Ranking nanobody mutants against a DUF4258 domain-containing protein

The target was a DUF4258 domain-containing protein from the DPANN group, or possibly one domain of it: MIELKIEFSKHAKQRMIEREIKFEYIQETIEFPGYTIKNNGKTEAHKNIGNKNLKVVYINEHNFINVVTVIWK

The binder was a nanobody with this starting sequence: EVQLVESGGGLVQPGGSLTLSCAASGSSLSLYIDAWYRQAPGKKRELVAGISIGGRIYYADSVKGRFTISRDNAKNSVYLQMNSLRAEDTAVYYCAVRSLSEIGDLHWGQGTLVTVSS

Backbone model:
Amino acid sequence: MIELKIEFSKHAKQRMIEREIKFEYIQETIEFPGYTIKNNGKTEAHKNIGNKNLKVVYINEHNFINVVTVIWK
Amino acid sequence: EVQLVESGGGLVQPGGSLTLSCAASGSSLSLYIDAWYRQAPGKKRELVAGISIGGRIYYADSVKGRFTISRDNAKNSVYLQMNSLRAEDTAVYYCAVRSLSEIGDLHWGQGTLVTVSS
Repeated sequence: MIELKIEFSKHAKQRMIEREIKFEYIQETIEFPGYTIKNNGKTEAHKNIGNKNLKVVYINEHNFINVVTVIWK
Repeated sequence: EVQLVESGGGLVQPGGSLTLSCAASGSSLSLYIDAWYRQAPGKKRELVAGISIGGRIYYADSVKGRFTISRDNAKNSVYLQMNSLRAEDTAVYYCAVRSLSEIGDLHWGQGTLVTVSS
């Protein structure tokens, strides 16, 4: 059974709290983005959630996704 | 490399139903996140429904309760059952897949047209 494993850096955890970004929105944005941009080994996933746009920056690490930062745009 | 072929589109009356199919070759869909997107003329492509590698399912609010996504790994196919169709559902529907091992790239089919009109 294959499941998506998502982990968060220290900075990403701080941003989630500061910006009130729910885990569910991050997971949805990674799995079903509106669009993505690749940049220096990182992926920026963008998705409209309600009336806001969520940007999730992550690194795909063999066995898991490492979320580097999250921001409402 | 995965290749995707959509089928099942066509002309249907409001309130009608269609089933879209997406057949994959070159790789197993069980290794991908699968989704249906649609694009109406002059609009941006939008997510309609998705099914994750682990089977978690998402729907856009505009289609919840009317559309059902499913995956048949034995046939290497993804389906979208569309019920209670409305004029605003008119669009080209695209099957798309995404492997997290490929750093998030989306692989698209060529699309199938759904027209909901009297």

The site on the target combined nonpolar residues, including Ile2, Leu4, Ile30, Phe32 and Ile65, with the acidic Glu3, Glu28 and Glu31. Its strands contributed Thr36, Lys38, Lys47, Tyr58 and Asn60. Residues are numbered sequentially along each chain, not by an antibody scheme.

Every verdict on binding is a prediction from a modelled interface, with neither structures nor outcomes measured. Each mutant was made from the running best and compared with it, beginning with the starting design, which had no reliable placement on the target.

The first mutant put threonine in place of Arg56 in CDR2, and it ranked about level with the start. A long, positive side chain became short and neutral, but neither version was placed firmly enough for its contacts to be read.

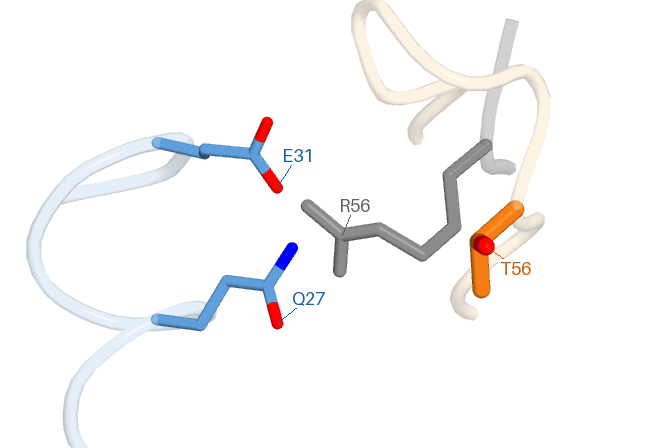
Threonine (orange) in place of binder Arg56 (gray), with target Gln27 and Glu31 (blue). Dashes in these pictures mark polar contacts in a single prediction; the text counts only contacts that most of the models share.

Proline in place of Arg56, with glutamate in place of Asp105 in CDR3, was predicted to be harmless but no help. Proline restricts the backbone, and glutamate carries the same charge as aspartate on a longer arm. The binding position remained uncertain.

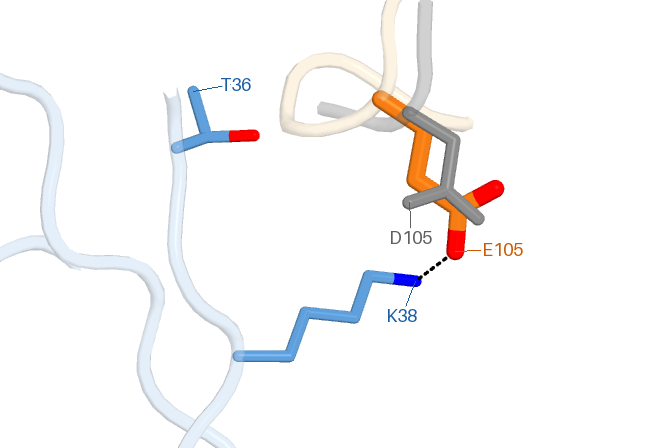
Glutamate in place of binder Asp105, with target Thr36 and Lys38.

With phenylalanine in place of Gly50 in CDR2 and glutamine in place of Ser101 in CDR3, the predicted effect was negative. Both mutations added bulk, but there was no dependable pose to show whether either got in the way.

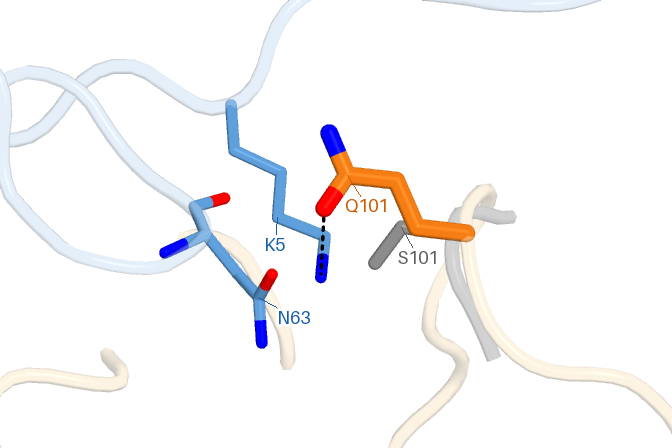
Glutamine in place of binder Ser101, with target Lys5 and Asn63 and the old binder laid onto the new pose.

Phenylalanine in place of Ile53 in CDR2 and tyrosine in place of Asp105 left the ranking essentially unchanged. Aromatic rings offer broad surfaces for packing, yet these two did not settle the nanobody on the target.

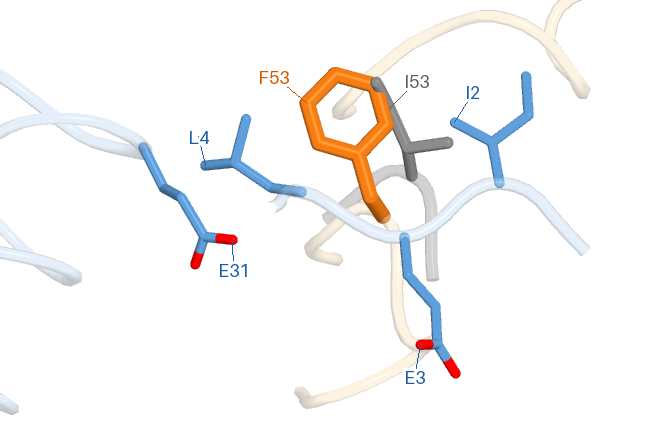
Phenylalanine in place of binder Ile53, with target Ile2, Glu3, Leu4 and Glu31.

Glutamate in place of Ile103 in CDR3 was predicted to be neutral. Exchanging a nonpolar side chain for a charged one is chemically drastic, but with no defined interface on either side of the comparison, the result said little about what this position needed.

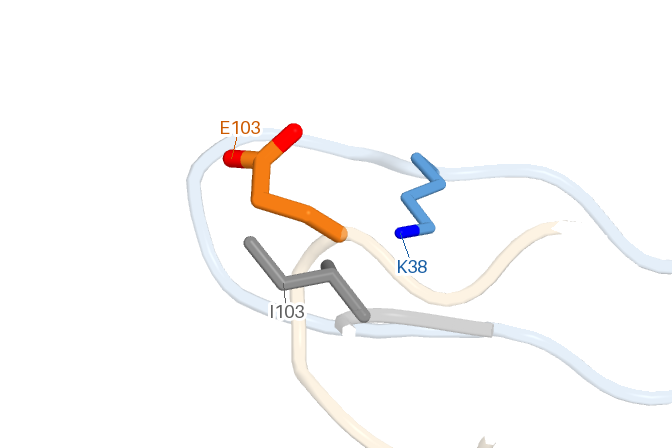
Glutamate in place of binder Ile103, with target Lys38 and the old binder superimposed on the new pose.

Two CDR2 mutations, glutamate in place of Gly50 and asparagine in place of Tyr58, gave a predicted loss. One added a charge where there had been no side chain, and the other removed a ring. The placement was too uncertain to explain the loss.

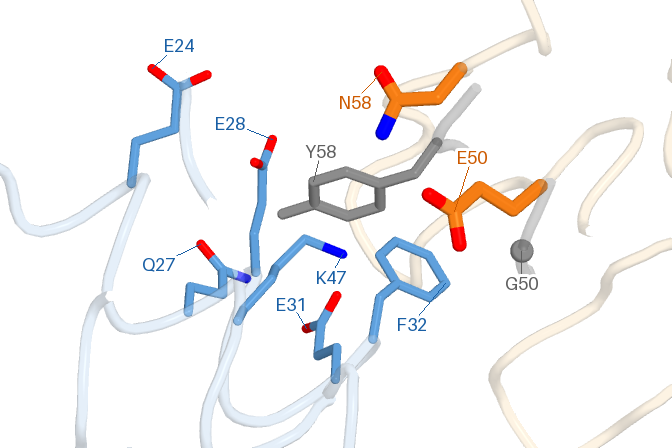
Glutamate and asparagine in place of binder Gly50 and Tyr58, with target residues including Glu28, Glu31, Phe32 and Lys47.

A mutant with leucine in place of Gly50 and tryptophan in place of Arg98 in CDR3 ranked lower. It too lacked a trustworthy pose. Every replacement of Gly50 had now accompanied a loss, suggesting little room there, although each had come with a second mutation.

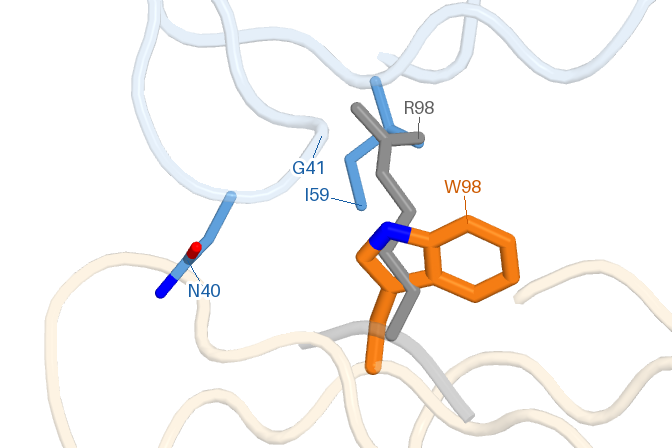
Tryptophan in place of binder Arg98, with target Asn40, Gly41 and Ile59 and the old binder overlaid on the new pose.

Threonine in place of Arg98 and isoleucine in place of Leu100, both in CDR3, produced a large predicted gain, and this mutant became the running best. The nanobody now had a defined pose, with its Ile100 resting against target Ile2, while Thr98 made no consistent contact with the target. Both new side chains branch close to the backbone, which may have helped shape the loop, and losing the bulky arginine may also have mattered. The contributions of the two mutations could not be separated.

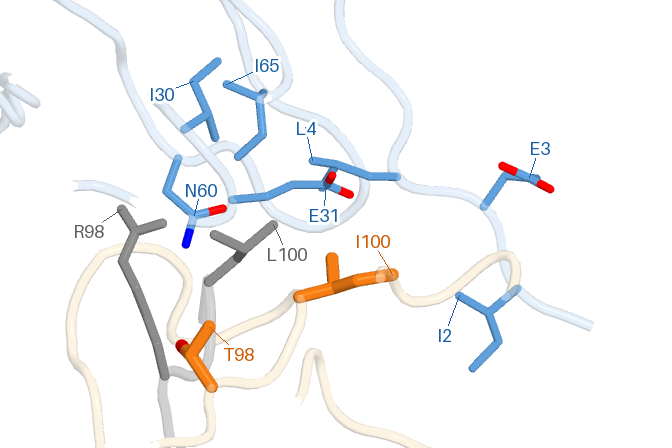
Threonine and isoleucine in place of binder Arg98 and Leu100, with target residues including Ile2, Leu4, Ile30 and Ile65.

Tyrosine in place of Leu31 in CDR1, with aspartate in place of Gly104 in CDR3, was predicted to be harmful. Leu31 had grazed target Ile2, whereas the tyrosine found no lasting contact. Gly104 had made a backbone hydrogen bond to target Thr36. The aspartate instead lay against target Lys38, Thr43, Tyr58 and Asn60, hydrogen bonding to Thr43 and Asn60. Binder Ser52 and Ile53 also gained packing, on target Phe32 and Leu4 respectively. A richer set of contacts thus ranked lower, perhaps because it cost a backbone bond and partly buried a charge.

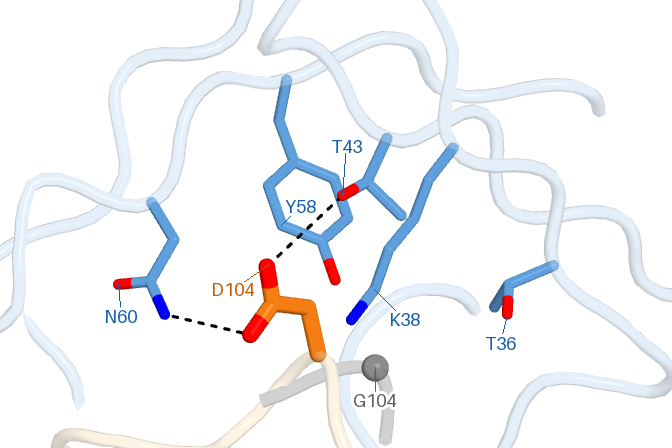
Aspartate in place of binder Gly104, with target Thr36, Lys38, Thr43, Tyr58 and Asn60.

With valine in place of Gly54 in CDR2, predicted affinity was far higher, and the mutation was carried forward. The glycine had only brushed target Ile2 and Glu3, but valine settled against Met1 and Glu3. Elsewhere, binder Arg56 gained a salt bridge to target Glu31, binder Tyr58 met target Lys47, and binder Glu102 met target Asn60. As the only mutation, valine earned the credit. It probably filled a gap beside the target's N-terminus and stiffened the loop, helping the wider interface to close.

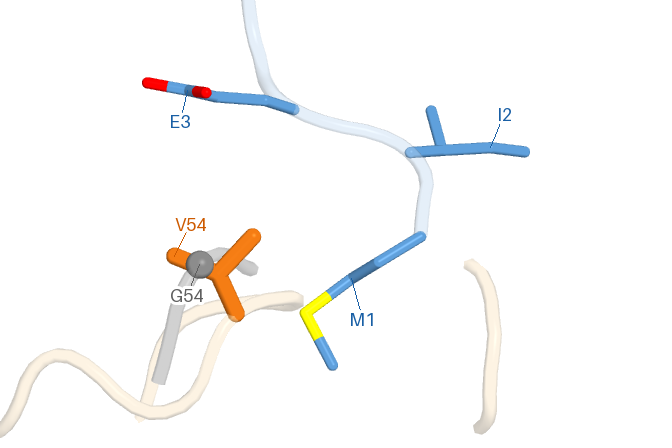
Valine in place of binder Gly54, with target Met1, Ile2 and Glu3.

Threonine in place of Ile53 in CDR2 and asparagine in place of Glu102 in CDR3 were together predicted to be helpful, and both entered the running best. Where Ile53 had made glancing contact with target Ile2, threonine formed a hydrogen bond to that residue's backbone. Glu102 had formed a salt bridge with target Lys38 and leaned on target Asn60, and asparagine exchanged these for a hydrogen bond to Asn60. Short polar side chains with well-placed partners seemed to suit these spots, though either mutation might have supplied most of the gain.

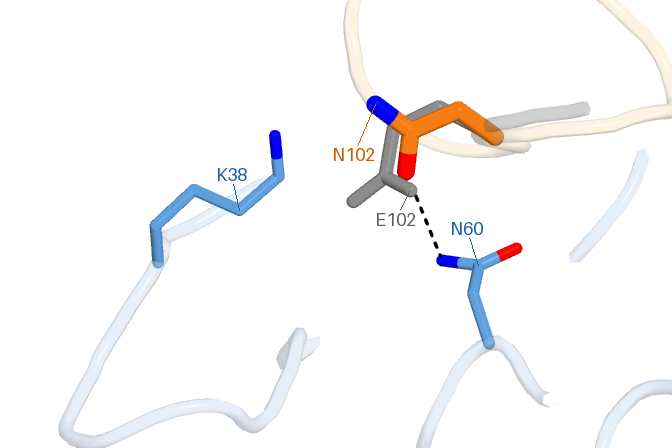
Asparagine in place of binder Glu102, with target Lys38 and Asn60.

The mutant with asparagine in place of Ile51 in CDR2 ranked far lower. Both residues only skimmed target Phe32, so direct contact did not explain the drop. Binder Tyr58 lost its packing against target Lys47, while binder Ala35 came up against Phe32. An isoleucine at this position usually points into a nanobody's core, so a polar replacement may have disturbed the support for CDR2.

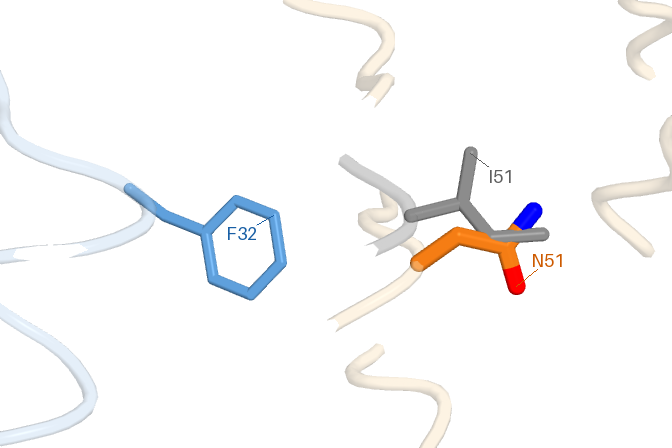
Asparagine in place of binder Ile51, with target Phe32.

Leucine in place of Ile33 in CDR1 and asparagine in place of Arg56 brought a large predicted loss. Leucine covered target Glu31 and Phe32 as isoleucine had, and binder Ala35 gained contact with Phe32. Arg56, however, had formed salt bridges with target Glu3 and Glu31, and the shorter, neutral asparagine held on to nothing. The hydrogen bond from binder Asn102 to target Asn60 also disappeared. The lost charge pairing was the likeliest cause, although the leucine could not be cleared.

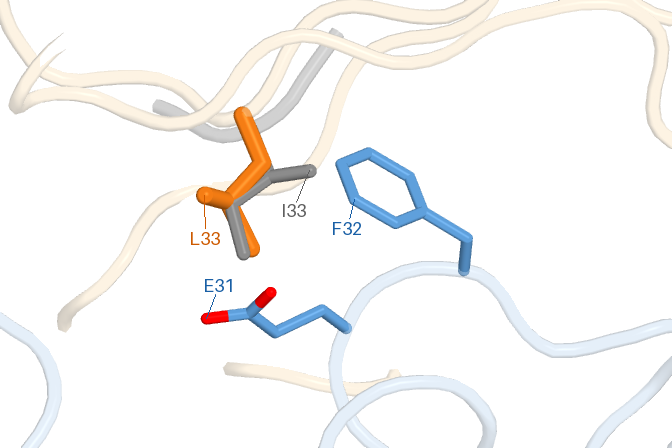
Leucine in place of binder Ile33, with target Glu31 and Phe32.

Isoleucine in place of Leu106 in CDR3 made no appreciable difference to predicted affinity and was not kept. Leucine had lightly touched target Thr36, and isoleucine lightly touched both Pro33 and Thr36. A swap between similar side chains at the edge of the interface apparently had little to gain or lose.

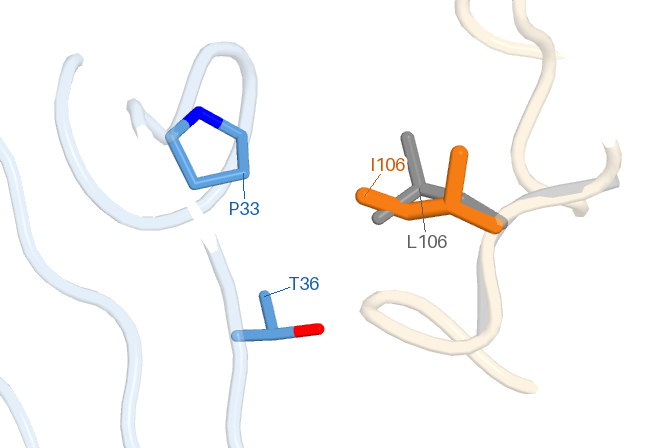
Isoleucine in place of binder Leu106, with target Pro33 and Thr36.

For aspartate in place of Ser30 in CDR1 and leucine in place of Ile103, the predicted effect was negative. Neither the serine nor the aspartate engaged the target steadily. Ile103 had nestled among target Leu4, Ile30 and Ile65, with its backbone hydrogen bonded to target Tyr58 and Asn60. Leucine kept all of this except the contact with Ile30. Binder Asn102 lost its bond to Asn60, while binder Arg56 gained packing on target Glu31. The nonpolar patch may have fitted isoleucine's branching better, but the added charge in CDR1 could also have contributed.

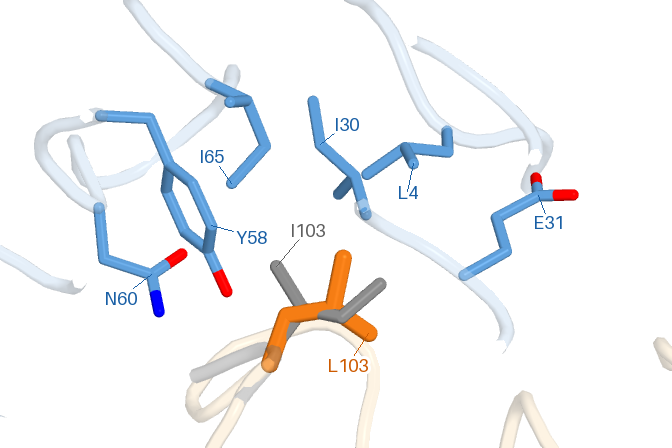
Leucine in place of binder Ile103, with target Leu4, Ile30, Glu31, Tyr58, Asn60 and Ile65.

Tryptophan in place of Ser52 and asparagine in place of Tyr58, both in CDR2, lowered predicted affinity. Serine had scarcely reached target Glu31 and Phe32, whereas tryptophan spread over Glu3, Leu4 and Glu31. Binder Tyr58 had lain across target Glu28, Phe32 and Lys47, while asparagine packed only against Phe32 and hydrogen bonded to Lys47. Binder Tyr37 and Arg56 gained packing on target Gly34 and Glu31 respectively, but binder Val54 lost its contact with Glu3. The new ring may have crowded the valine, or simply failed to make up for the tyrosine's broad surface.

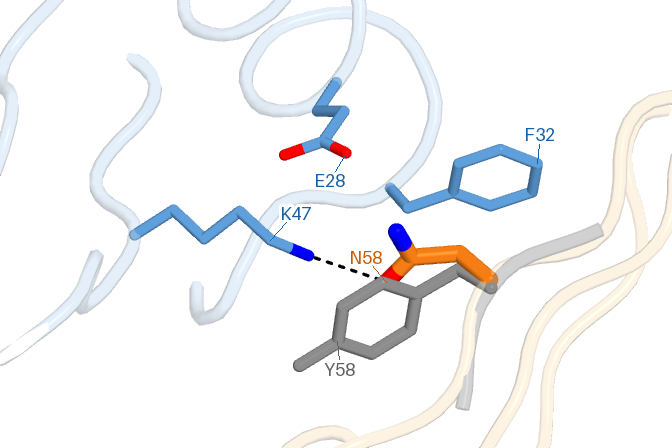
Asparagine in place of binder Tyr58, with target Glu28, Phe32 and Lys47.

Tyrosine in place of both Arg56 and Asp105 was predicted to be very harmful. The salt bridges from Arg56 to target Glu3 and Glu31 were lost, as was the one from Asp105 to target Lys38. The tyrosines made only faint contact, with Phe32 and Lys38 respectively, and binder Asn102 lost its bond to target Asn60. Mutations at these two positions had looked harmless in the starting design, which suggests that the charges mattered only once a settled pose brought them to their partners.

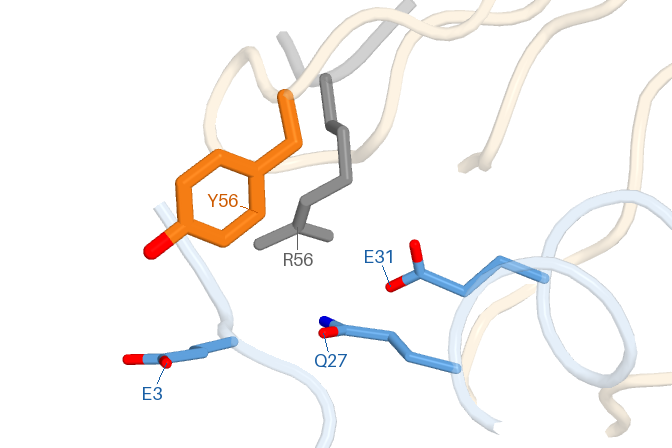
Tyrosine in place of binder Arg56, with target Glu3, Gln27 and Glu31.

The best design overall carried threonine in place of Ile53, valine in place of Gly54, threonine in place of Arg98, isoleucine in place of Leu100 and asparagine in place of Glu102. It ranked far above the start and had a confidently predicted interface.

Its sequence was: EVQLVESGGGLVQPGGSLTLSCAASGSSLSLYIDAWYRQAPGKKRELVAGISTVGRIYYADSVKGRFTISRDNAKNSVYLQMNSLRAEDTAVYYCAVTSISNIGDLHWGQGTLVTVSS

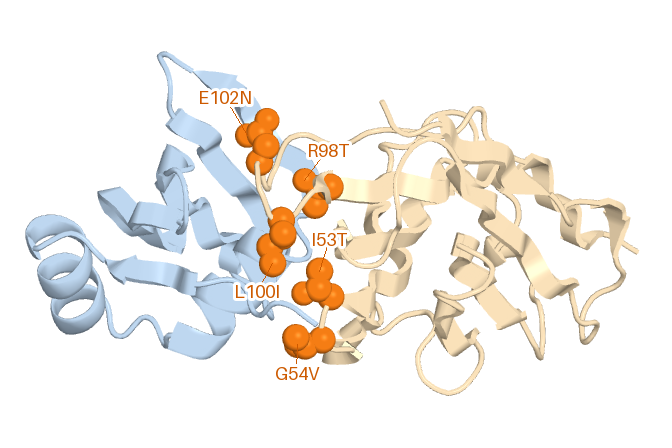
The final complex, with the target in pale blue, the binder in pale orange and the side chains that differ from the start as orange spheres.

Against this target, the predictions favored compact, branched nonpolar side chains along the N-terminal stretch and the patch beside it. Binder Val54 covered target Met1 and Glu3, binder Ile100 covered Ile2 and Leu4, and binder Ile103 sat among Leu4, Ile30 and Ile65. Ile100 was favored in combination with a small threonine at binder position 98. Target Phe32 formed another center of packing, surrounded by the binder's Ile33, framework Leu47 and aromatic Tyr58.

Around this packing, the predictions favored matched charges, with binder Arg56 facing target Glu3 and Glu31 and binder Asp105 facing target Lys38. They also favored short polar residues, with binder Thr53 bonding to the backbone of target Ile2 and binder Asn102 to target Asn60. Further hydrogen bonds joined the binder's framework Tyr37 to the backbone of target Pro33, and the backbone of binder Ile103 and Gly104 to the target's strands.

The predictions argued most strongly against a polar asparagine at binder position 51 and against mutants that gave up the Arg56 salt bridges. Replacing binder Gly50 or Gly104, shrinking binder Tyr58 and reshaping Ile103 in the settled interface also appeared unfavorable, though these were seen only in paired mutations. Extra contacts alone did not ensure a predicted gain, especially when they displaced existing ones.